# Side-chain swaps in a minibinder against a BRCT domain-containing protein

The target is a BRCT domain-containing protein from Ignavibacteria, possibly a single domain of it.

Target sequence: MFSKIIKISLFLFFAASVTNFAQDKLGNDTVDNLVNKLKQKVLLNDTQVKEVTLILSKYSASEKDEVNNIEKKIKKLLDARQKIKFEIIKKDWLKEVIESLE

Starting binder sequence: SYSDEEIDAIFDKRADLFRRAAEALVSGEWSEEFDDLSEASVSFIAFVLRKHRSKVESREVTREEIREAFHEFLRQNPEFAEQLAIDAAQQ

Structure prediction before any mutation:
């Protein structure tokens, strides 16, 4: 009886810990959601989707001031038309990135 | 900083370009002439579209509405004034 309760409590603790750490796995769903929102708003092609996914996957919550680098790296991938679309929505999208990956 | 007269002179050099780029974006009739827009120009065209999207879509946005947006944009984003002045001088 006590052993079952302890095992359940330890599982919930480890699941919560994995959620807090899992930048590669639990963050992957978050990264995919953020990339899909960007794709729809600026009309990214498949190659750009892969490259933005790599950029966001490398972003760490410990890199507090790195959102300007994310913006710069993304802009390098975009043509002028996509850059205007990105400028229209970037404040909201970058805010979502910060809130999701911190 | 730039006076209102200086801002108007900068604007007048490129007013038609800004309108055509904003209209081209919403119509999908993009031209290669817009491929070399500076970051300052990109940011301003985005500002126009945030403020006047429906008028740009209907081709009803006026030069004076874009001028007013230009003054407001530079008031909010003074760091872009030098690049916009350089862009205008190269016209």

All structures and binding effects described here are computed predictions, and none has been measured experimentally.

1. The first variant combines I45->M and L49->Q in binder helix 2, and it ranks far worse than the starting design, which remains the template. In the template, binder I45 rests against target I84 and binder L49 against target I88, whereas the variant cannot be placed reliably on the target. A polar glutamine probably suits the exposed isoleucines poorly, although the more flexible methionine may share the blame.

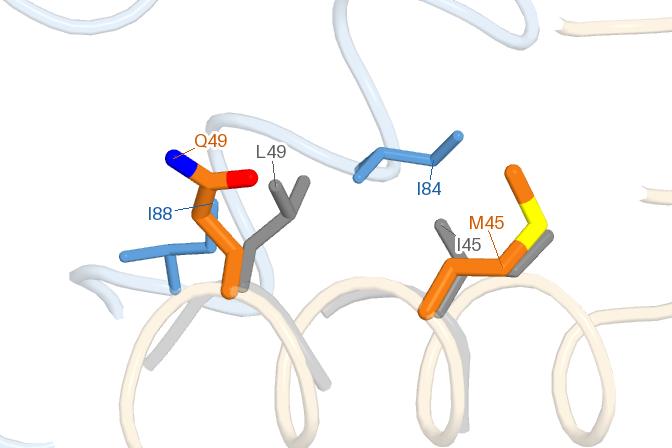
Binder swaps I45->M and L49->Q overlaid on the template's pose near target I84 and I88, with old side chains gray, new ones orange and target residues blue. The close-ups each come from a single predicted structure, whose polar contacts are dashed; the discussion ignores those that don't recur across predictions.

2. With D35->W in a binder loop and V42->D in helix 2, the modelled interaction gets much weaker. Binder D35 only grazes target A80, but V42 lies against target K83 and I84, and no dependable complex is predicted once both change. The cost of burying a carboxylate beside an isoleucine is a plausible cause, though the bulky tryptophan is not tested separately.

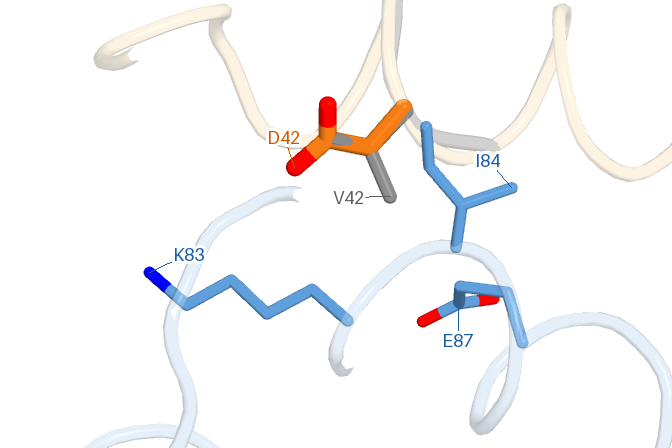
Binder swap V42->D overlaid on the template's pose, with target K83, I84 and E87.

3. The single swap L25->E in binder helix 1 is expected to help. Leucine makes nonpolar contact with target R81, I84 and K85. Glutamate still packs against I84 and K85, and adds salt bridges to R81 and K85 and a backbone hydrogen bond to R81. In this setting, its methylene groups seem to preserve the packing while its acidic tip complements the basic neighbours. This variant becomes the template.

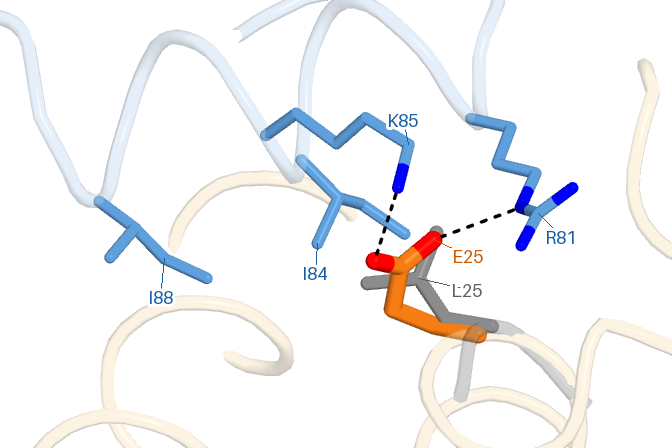
Binder swap L25->E with target R81, I84, K85 and I88.

4. Pairing D35->E in the binder loop with E79->H in helix 4 leaves the ranking about the same. The longer acid at position 35 brushes target D79 as well as A80, while binder position 79 has no lasting contact with the target in either form. Neither swap is kept.

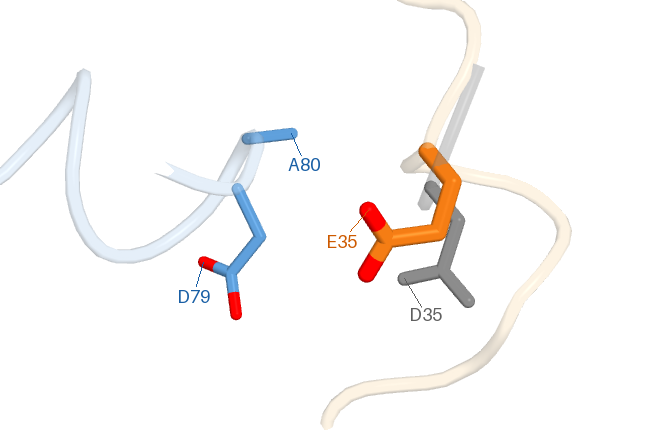
Binder swap D35->E beside target D79 and A80.

5. On its own, D35->E again makes little predicted difference. A faint contact with target A80 gives way to a close approach to the negatively charged target D79. Any repulsion between the acids appears mild, perhaps because water screens it at the edge of the interface.

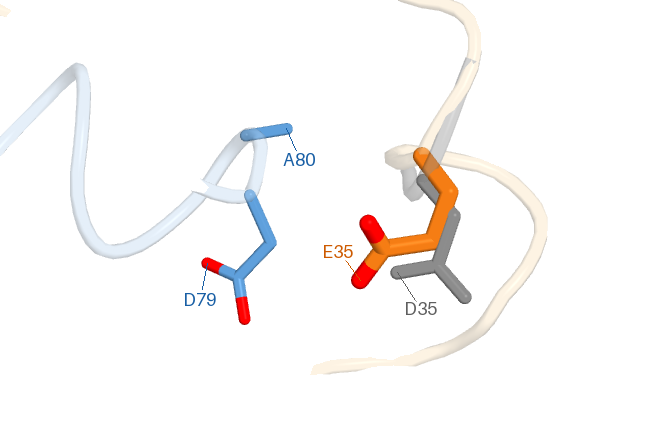
The lone binder swap D35->E, with target D79 and A80.

6. The variant carrying I45->L in helix 2 ranks level with the template and is not adopted. Both side chains sit against target I84. Leucine and isoleucine have the same size and similar hydrophobicity, so this contact seems to tolerate a change in branching.

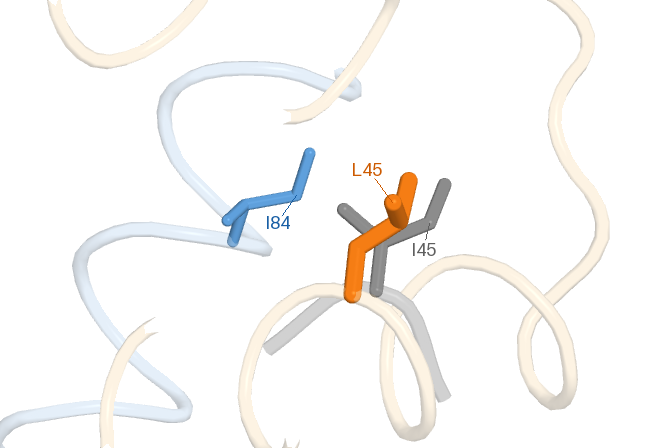
Binder swap I45->L next to target I84.

7. Together, E25->Q in helix 1 and E39->Y in helix 2 are expected to hurt badly. The variant has no trustworthy binding arrangement, so its contacts cannot be read. Neutral glutamine cannot reproduce the salt bridges from binder E25 to target R81 and K85, and tyrosine puts a large ring where E39 sits near target E87. Either change could outweigh any relief from separating those two acids.

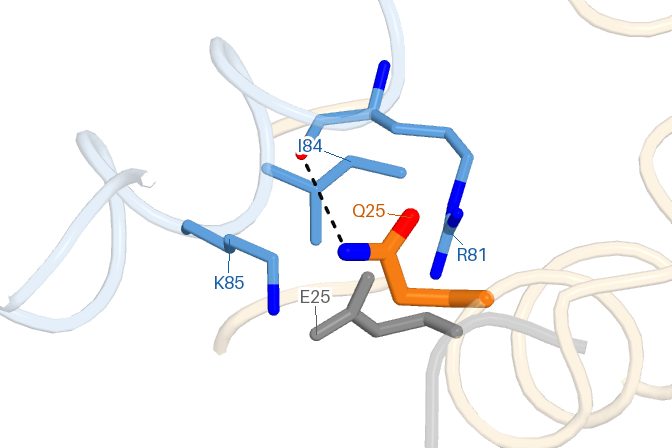
Binder swap E25->Q with target R81, I84 and K85.

8. After L49->W in helix 2, the modelled interaction is far weaker. Tryptophan meets target I88 just as leucine does, but elsewhere binder E25 loses its backbone hydrogen bond to target R81. This suggests that the large ring shifts the seating of the binder, and that hydrophobicity alone is not enough at position 49.

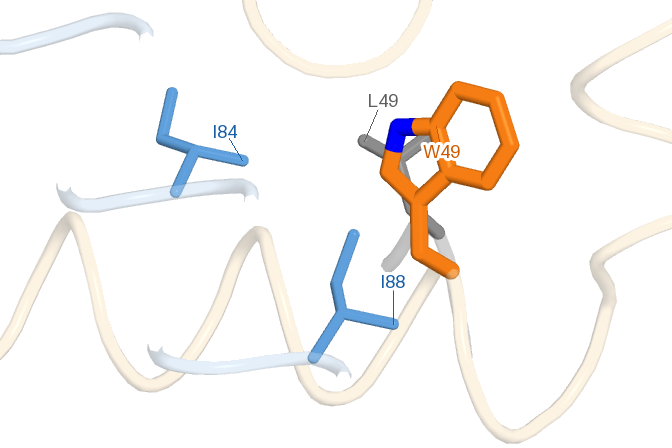
Binder swap L49->W near target I84 and I88.

9. A variant with D35->Y in the loop and S43->N in helix 2 ranks much worse. Tyrosine only skims target A80, as aspartate does, while asparagine makes fuller contact with target E87 than serine. These contacts do not explain the large drop, and it cannot be assigned to either swap.

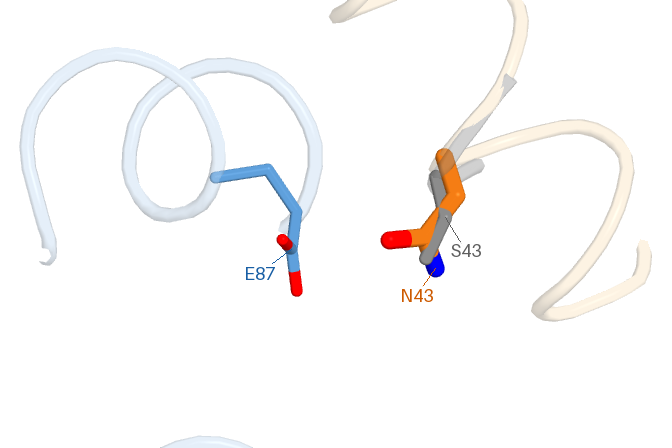
Binder swap S43->N beside target E87.

10. With A21->V in helix 1 and S41->T in helix 2, the modelled interaction gets stronger. Valine just reaches target I84, which alanine does not, and binder position 41 has no consistent target contact before or after. The slightly larger side chains may firm up the binder's own packing, but the contacts offer little explanation and neither swap is isolated. Both pass into the template.

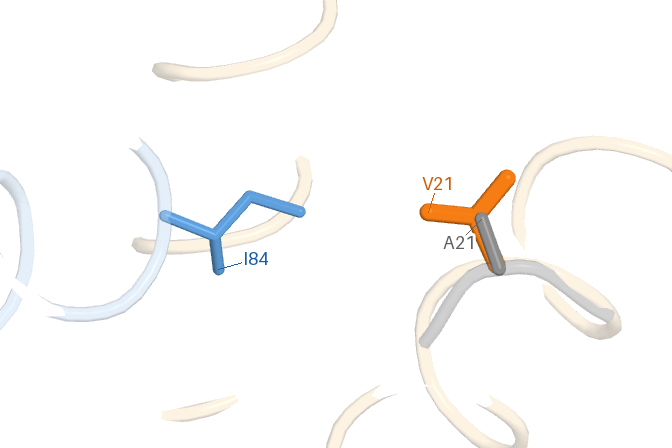
Binder swap A21->V near target I84.

11. Combining E25->M in helix 1 with D35->E in the loop is expected neither to help nor to hurt. Methionine gives up the template's salt bridge to target K85, but keeps the backbone hydrogen bond to R81 and lies along R81, I84 and K85. Binder E35 hydrogen-bonds to the backbone of target A80 while approaching the like charge of D79, and binder W30 loses contact with target I84. Gains and losses may roughly cancel, and the template is unchanged.

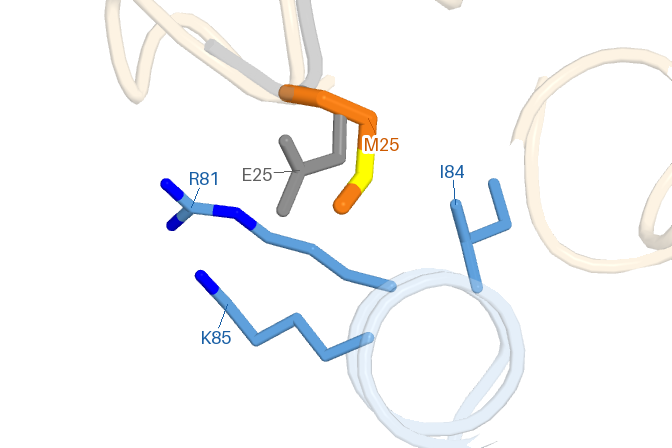
Binder swap E25->M with target R81, I84 and K85.

12. The swap R20->K in helix 1 leaves the modelled interaction essentially as it is. Neither side chain engages the target steadily, and the positive charge is conserved, so the interface probably senses little change.

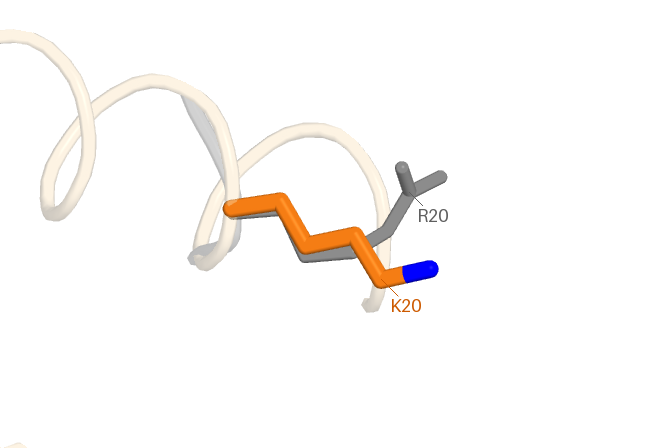
Binder swap R20->K, with no target residue near enough to draw.

13. Two swaps in binder helix 4, E79->H and F80->L, yield a variant that ranks alongside the template. Neither position holds a target contact before or after, which probably explains why removing a charge and a benzene ring matters so little. The swaps are not retained.

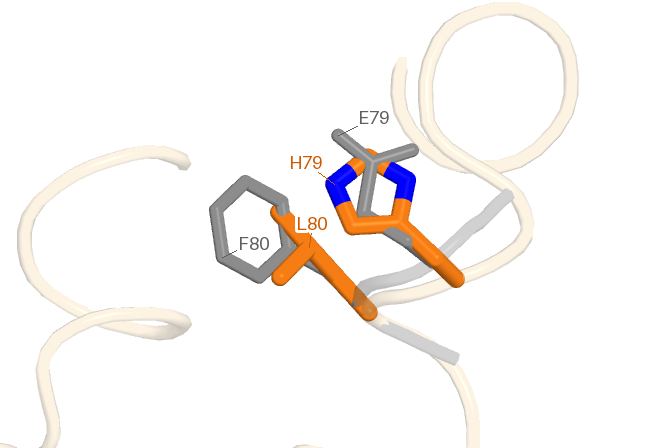
Binder swaps E79->H and F80->L, with no target residue close enough to show.

14. The reversion V21->A together with E25->V, both in helix 1, produces no clear change in rank. Binder position 21 loses its light touch on target I84, and binder W30 also comes away from that residue. Valine at position 25 lacks the salt bridge, yet retains the backbone hydrogen bond to target R81 and the packing against I84 and K85. A charge here therefore appears dispensable in this background. The template keeps V21 and E25.

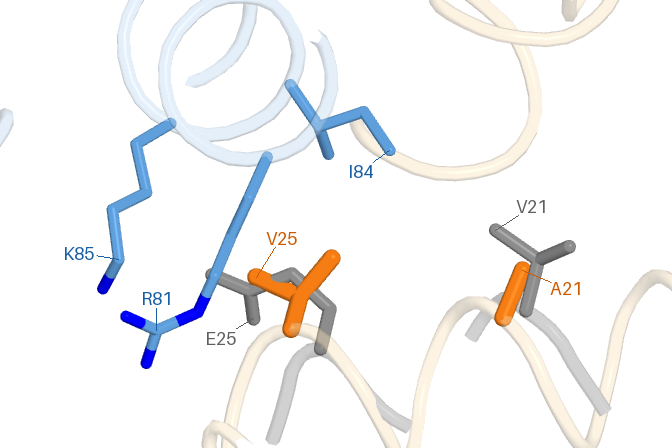
Binder swaps E25->V and V21->A with target R81, I84 and K85.

15. When E25->L in helix 1 accompanies A46->M in helix 2, the modelled interaction becomes far weaker, and no reliable placement emerges. In the template, the small binder A46 fits against target E87 and I88, where methionine may not have room. Leucine at position 25 also forfeits the salt bridge to target K85 and ranks below glutamate in variant 3. It does allow a defined complex in the starting design, however, so crowding at position 46 is the likelier main cause.

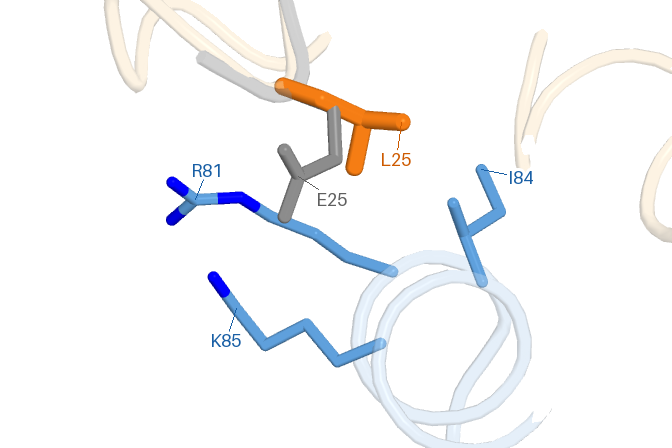
Binder swap E25->L overlaid on the template's pose, with target R81, I84 and K85.

16. The adjacent helix 2 swaps L49->V and R50->V are expected to hurt. Both valines contact target I88, but the hydrogen bond from binder R50 to the backbone of target E87 disappears. Binder E25 gains a salt bridge to target R81, which is evidently not enough to compensate. The lost hydrogen bond, the shorter reach at position 49 and valine's low helix propensity could each contribute.

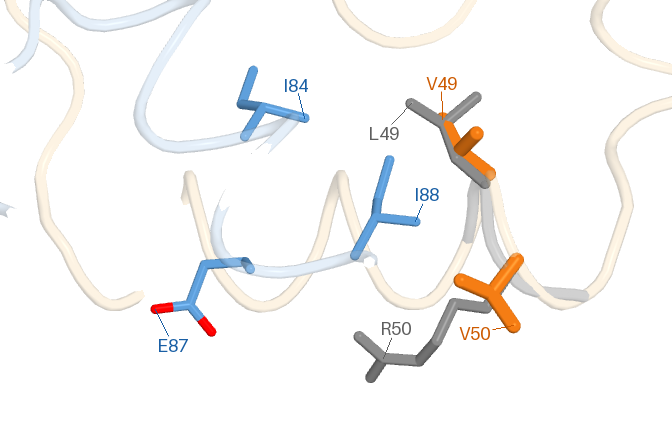
Binder swaps L49->V and R50->V with target I84, E87 and I88.

17. A variant bearing E25->M in helix 1 and I66->V in helix 3 ranks about the same as the template, which stays in place. Methionine lies against target R81, I84 and K85, with neither the salt bridge nor the backbone hydrogen bond seen with glutamate. Binder position 66 has no stable target contact in either form. As in variant 11, nonpolar packing seems able to stand in for polar contacts at position 25.

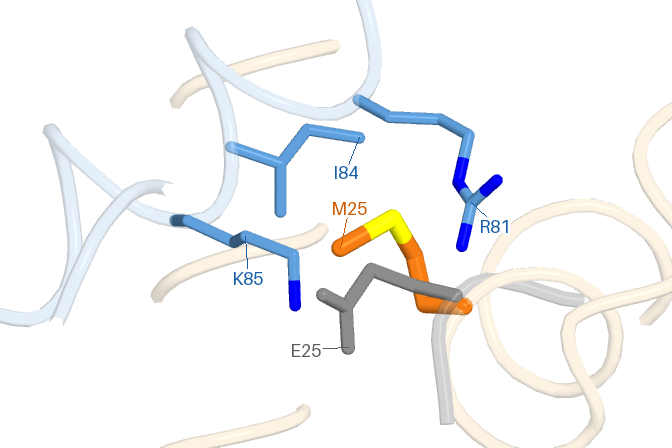
Binder swap E25->M beside target R81, I84 and K85.

18. Introducing E25->F in helix 1 and S43->D in helix 2 weakens the modelled interaction. Phenylalanine spreads over target R81, I84, K85 and I88 but cannot form the salt bridge to K85. Aspartate pairs with target K75, yet also presses against the acidic target E87, which serine hardly reaches. Repulsion there is a reasonable explanation, although the ring's bulk may also count.

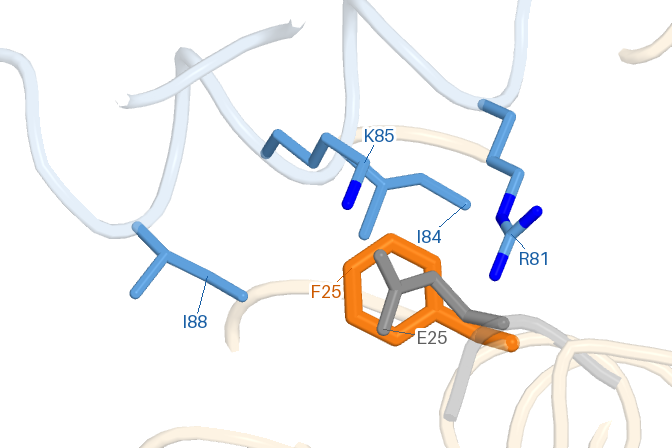
Binder swap E25->F with target R81, I84, K85 and I88.

19. The variant with L17->K in helix 1 and S43->K in helix 2 ranks better. Binder position 17 has no persistent target contact either way, whereas K43 replaces serine's glancing contact with packing and a salt bridge to target E87. That pairing plausibly outweighs the nearby positive charges of target K75 and K90, and it fits the opposite result with aspartate, although a contribution from binder K17 cannot be excluded. Both swaps are kept.

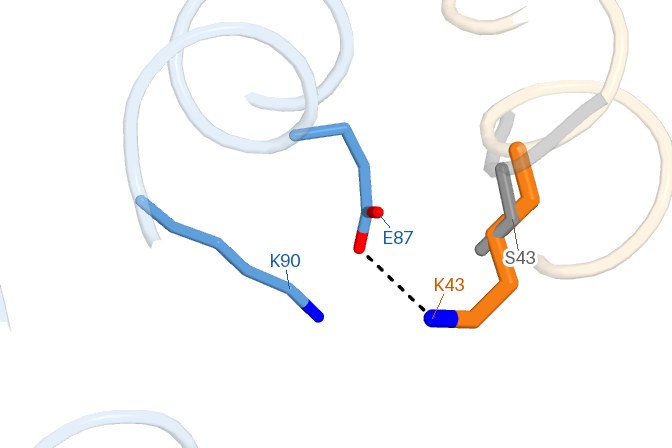
Binder swap S43->K with target E87 and K90.

Variant 19 is the best design overall and ranks far better than the starting binder. It carries L25->E from variant 3, A21->V and S41->T from variant 10, and its own L17->K and S43->K, and its interface is predicted with confidence.

Final binder sequence: SYSDEEIDAIFDKRADKFRRVAEAEVSGEWSEEFDDLSEATVKFIAFVLRKHRSKVESREVTREEIREAFHEFLRQNPEFAEQLAIDAAQQ

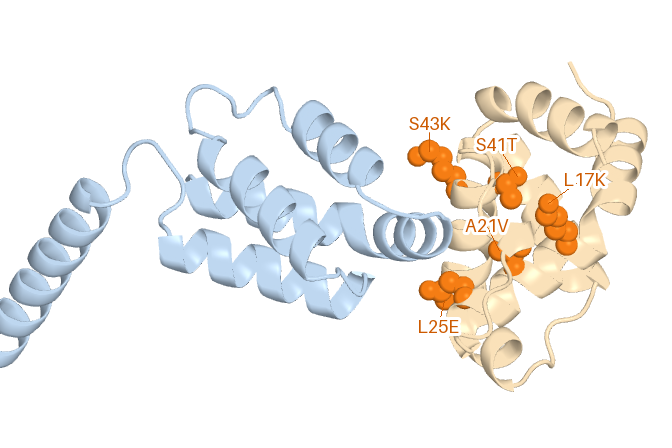
The whole final complex, with the target pale blue, the binder pale orange and the side chains that differ from the start as orange spheres.

The predictions favor a binder that covers the target's helical surface around A80, I84 and I88 with closely fitting nonpolar side chains. From binder helix 2, V42 meets target K83 and I84, isoleucine or leucine at position 45 meets target I84, a small A46 sits against target E87, and L49 covers target I88. In the binder loop, W30 lies over target A80, R81 and I84, and L37 contacts target A80, although neither is tested by a swap.

Around this patch, the predictions favor complementary polar groups. Glutamate at binder position 25 pairs with target K85 and ranks above leucine, though methionine and valine do about as well in the combinations tried. Lysine at binder position 43 appears to suit target E87, binder E39 pairs with target K75, and binder R50 hydrogen-bonds to the backbone of target E87.

The clearest thing to avoid is a ring as large as tryptophan at binder position 49. Paired swaps also argue, less directly, against polar residues at binder positions 42 and 49, a long side chain at 46, an acid or asparagine at 43, aromatic rings at 35 and 39, and valines at both 49 and 50. The swaps tried at binder positions 20, 66, 79 and 80, which lie off the interface, are expected to matter little.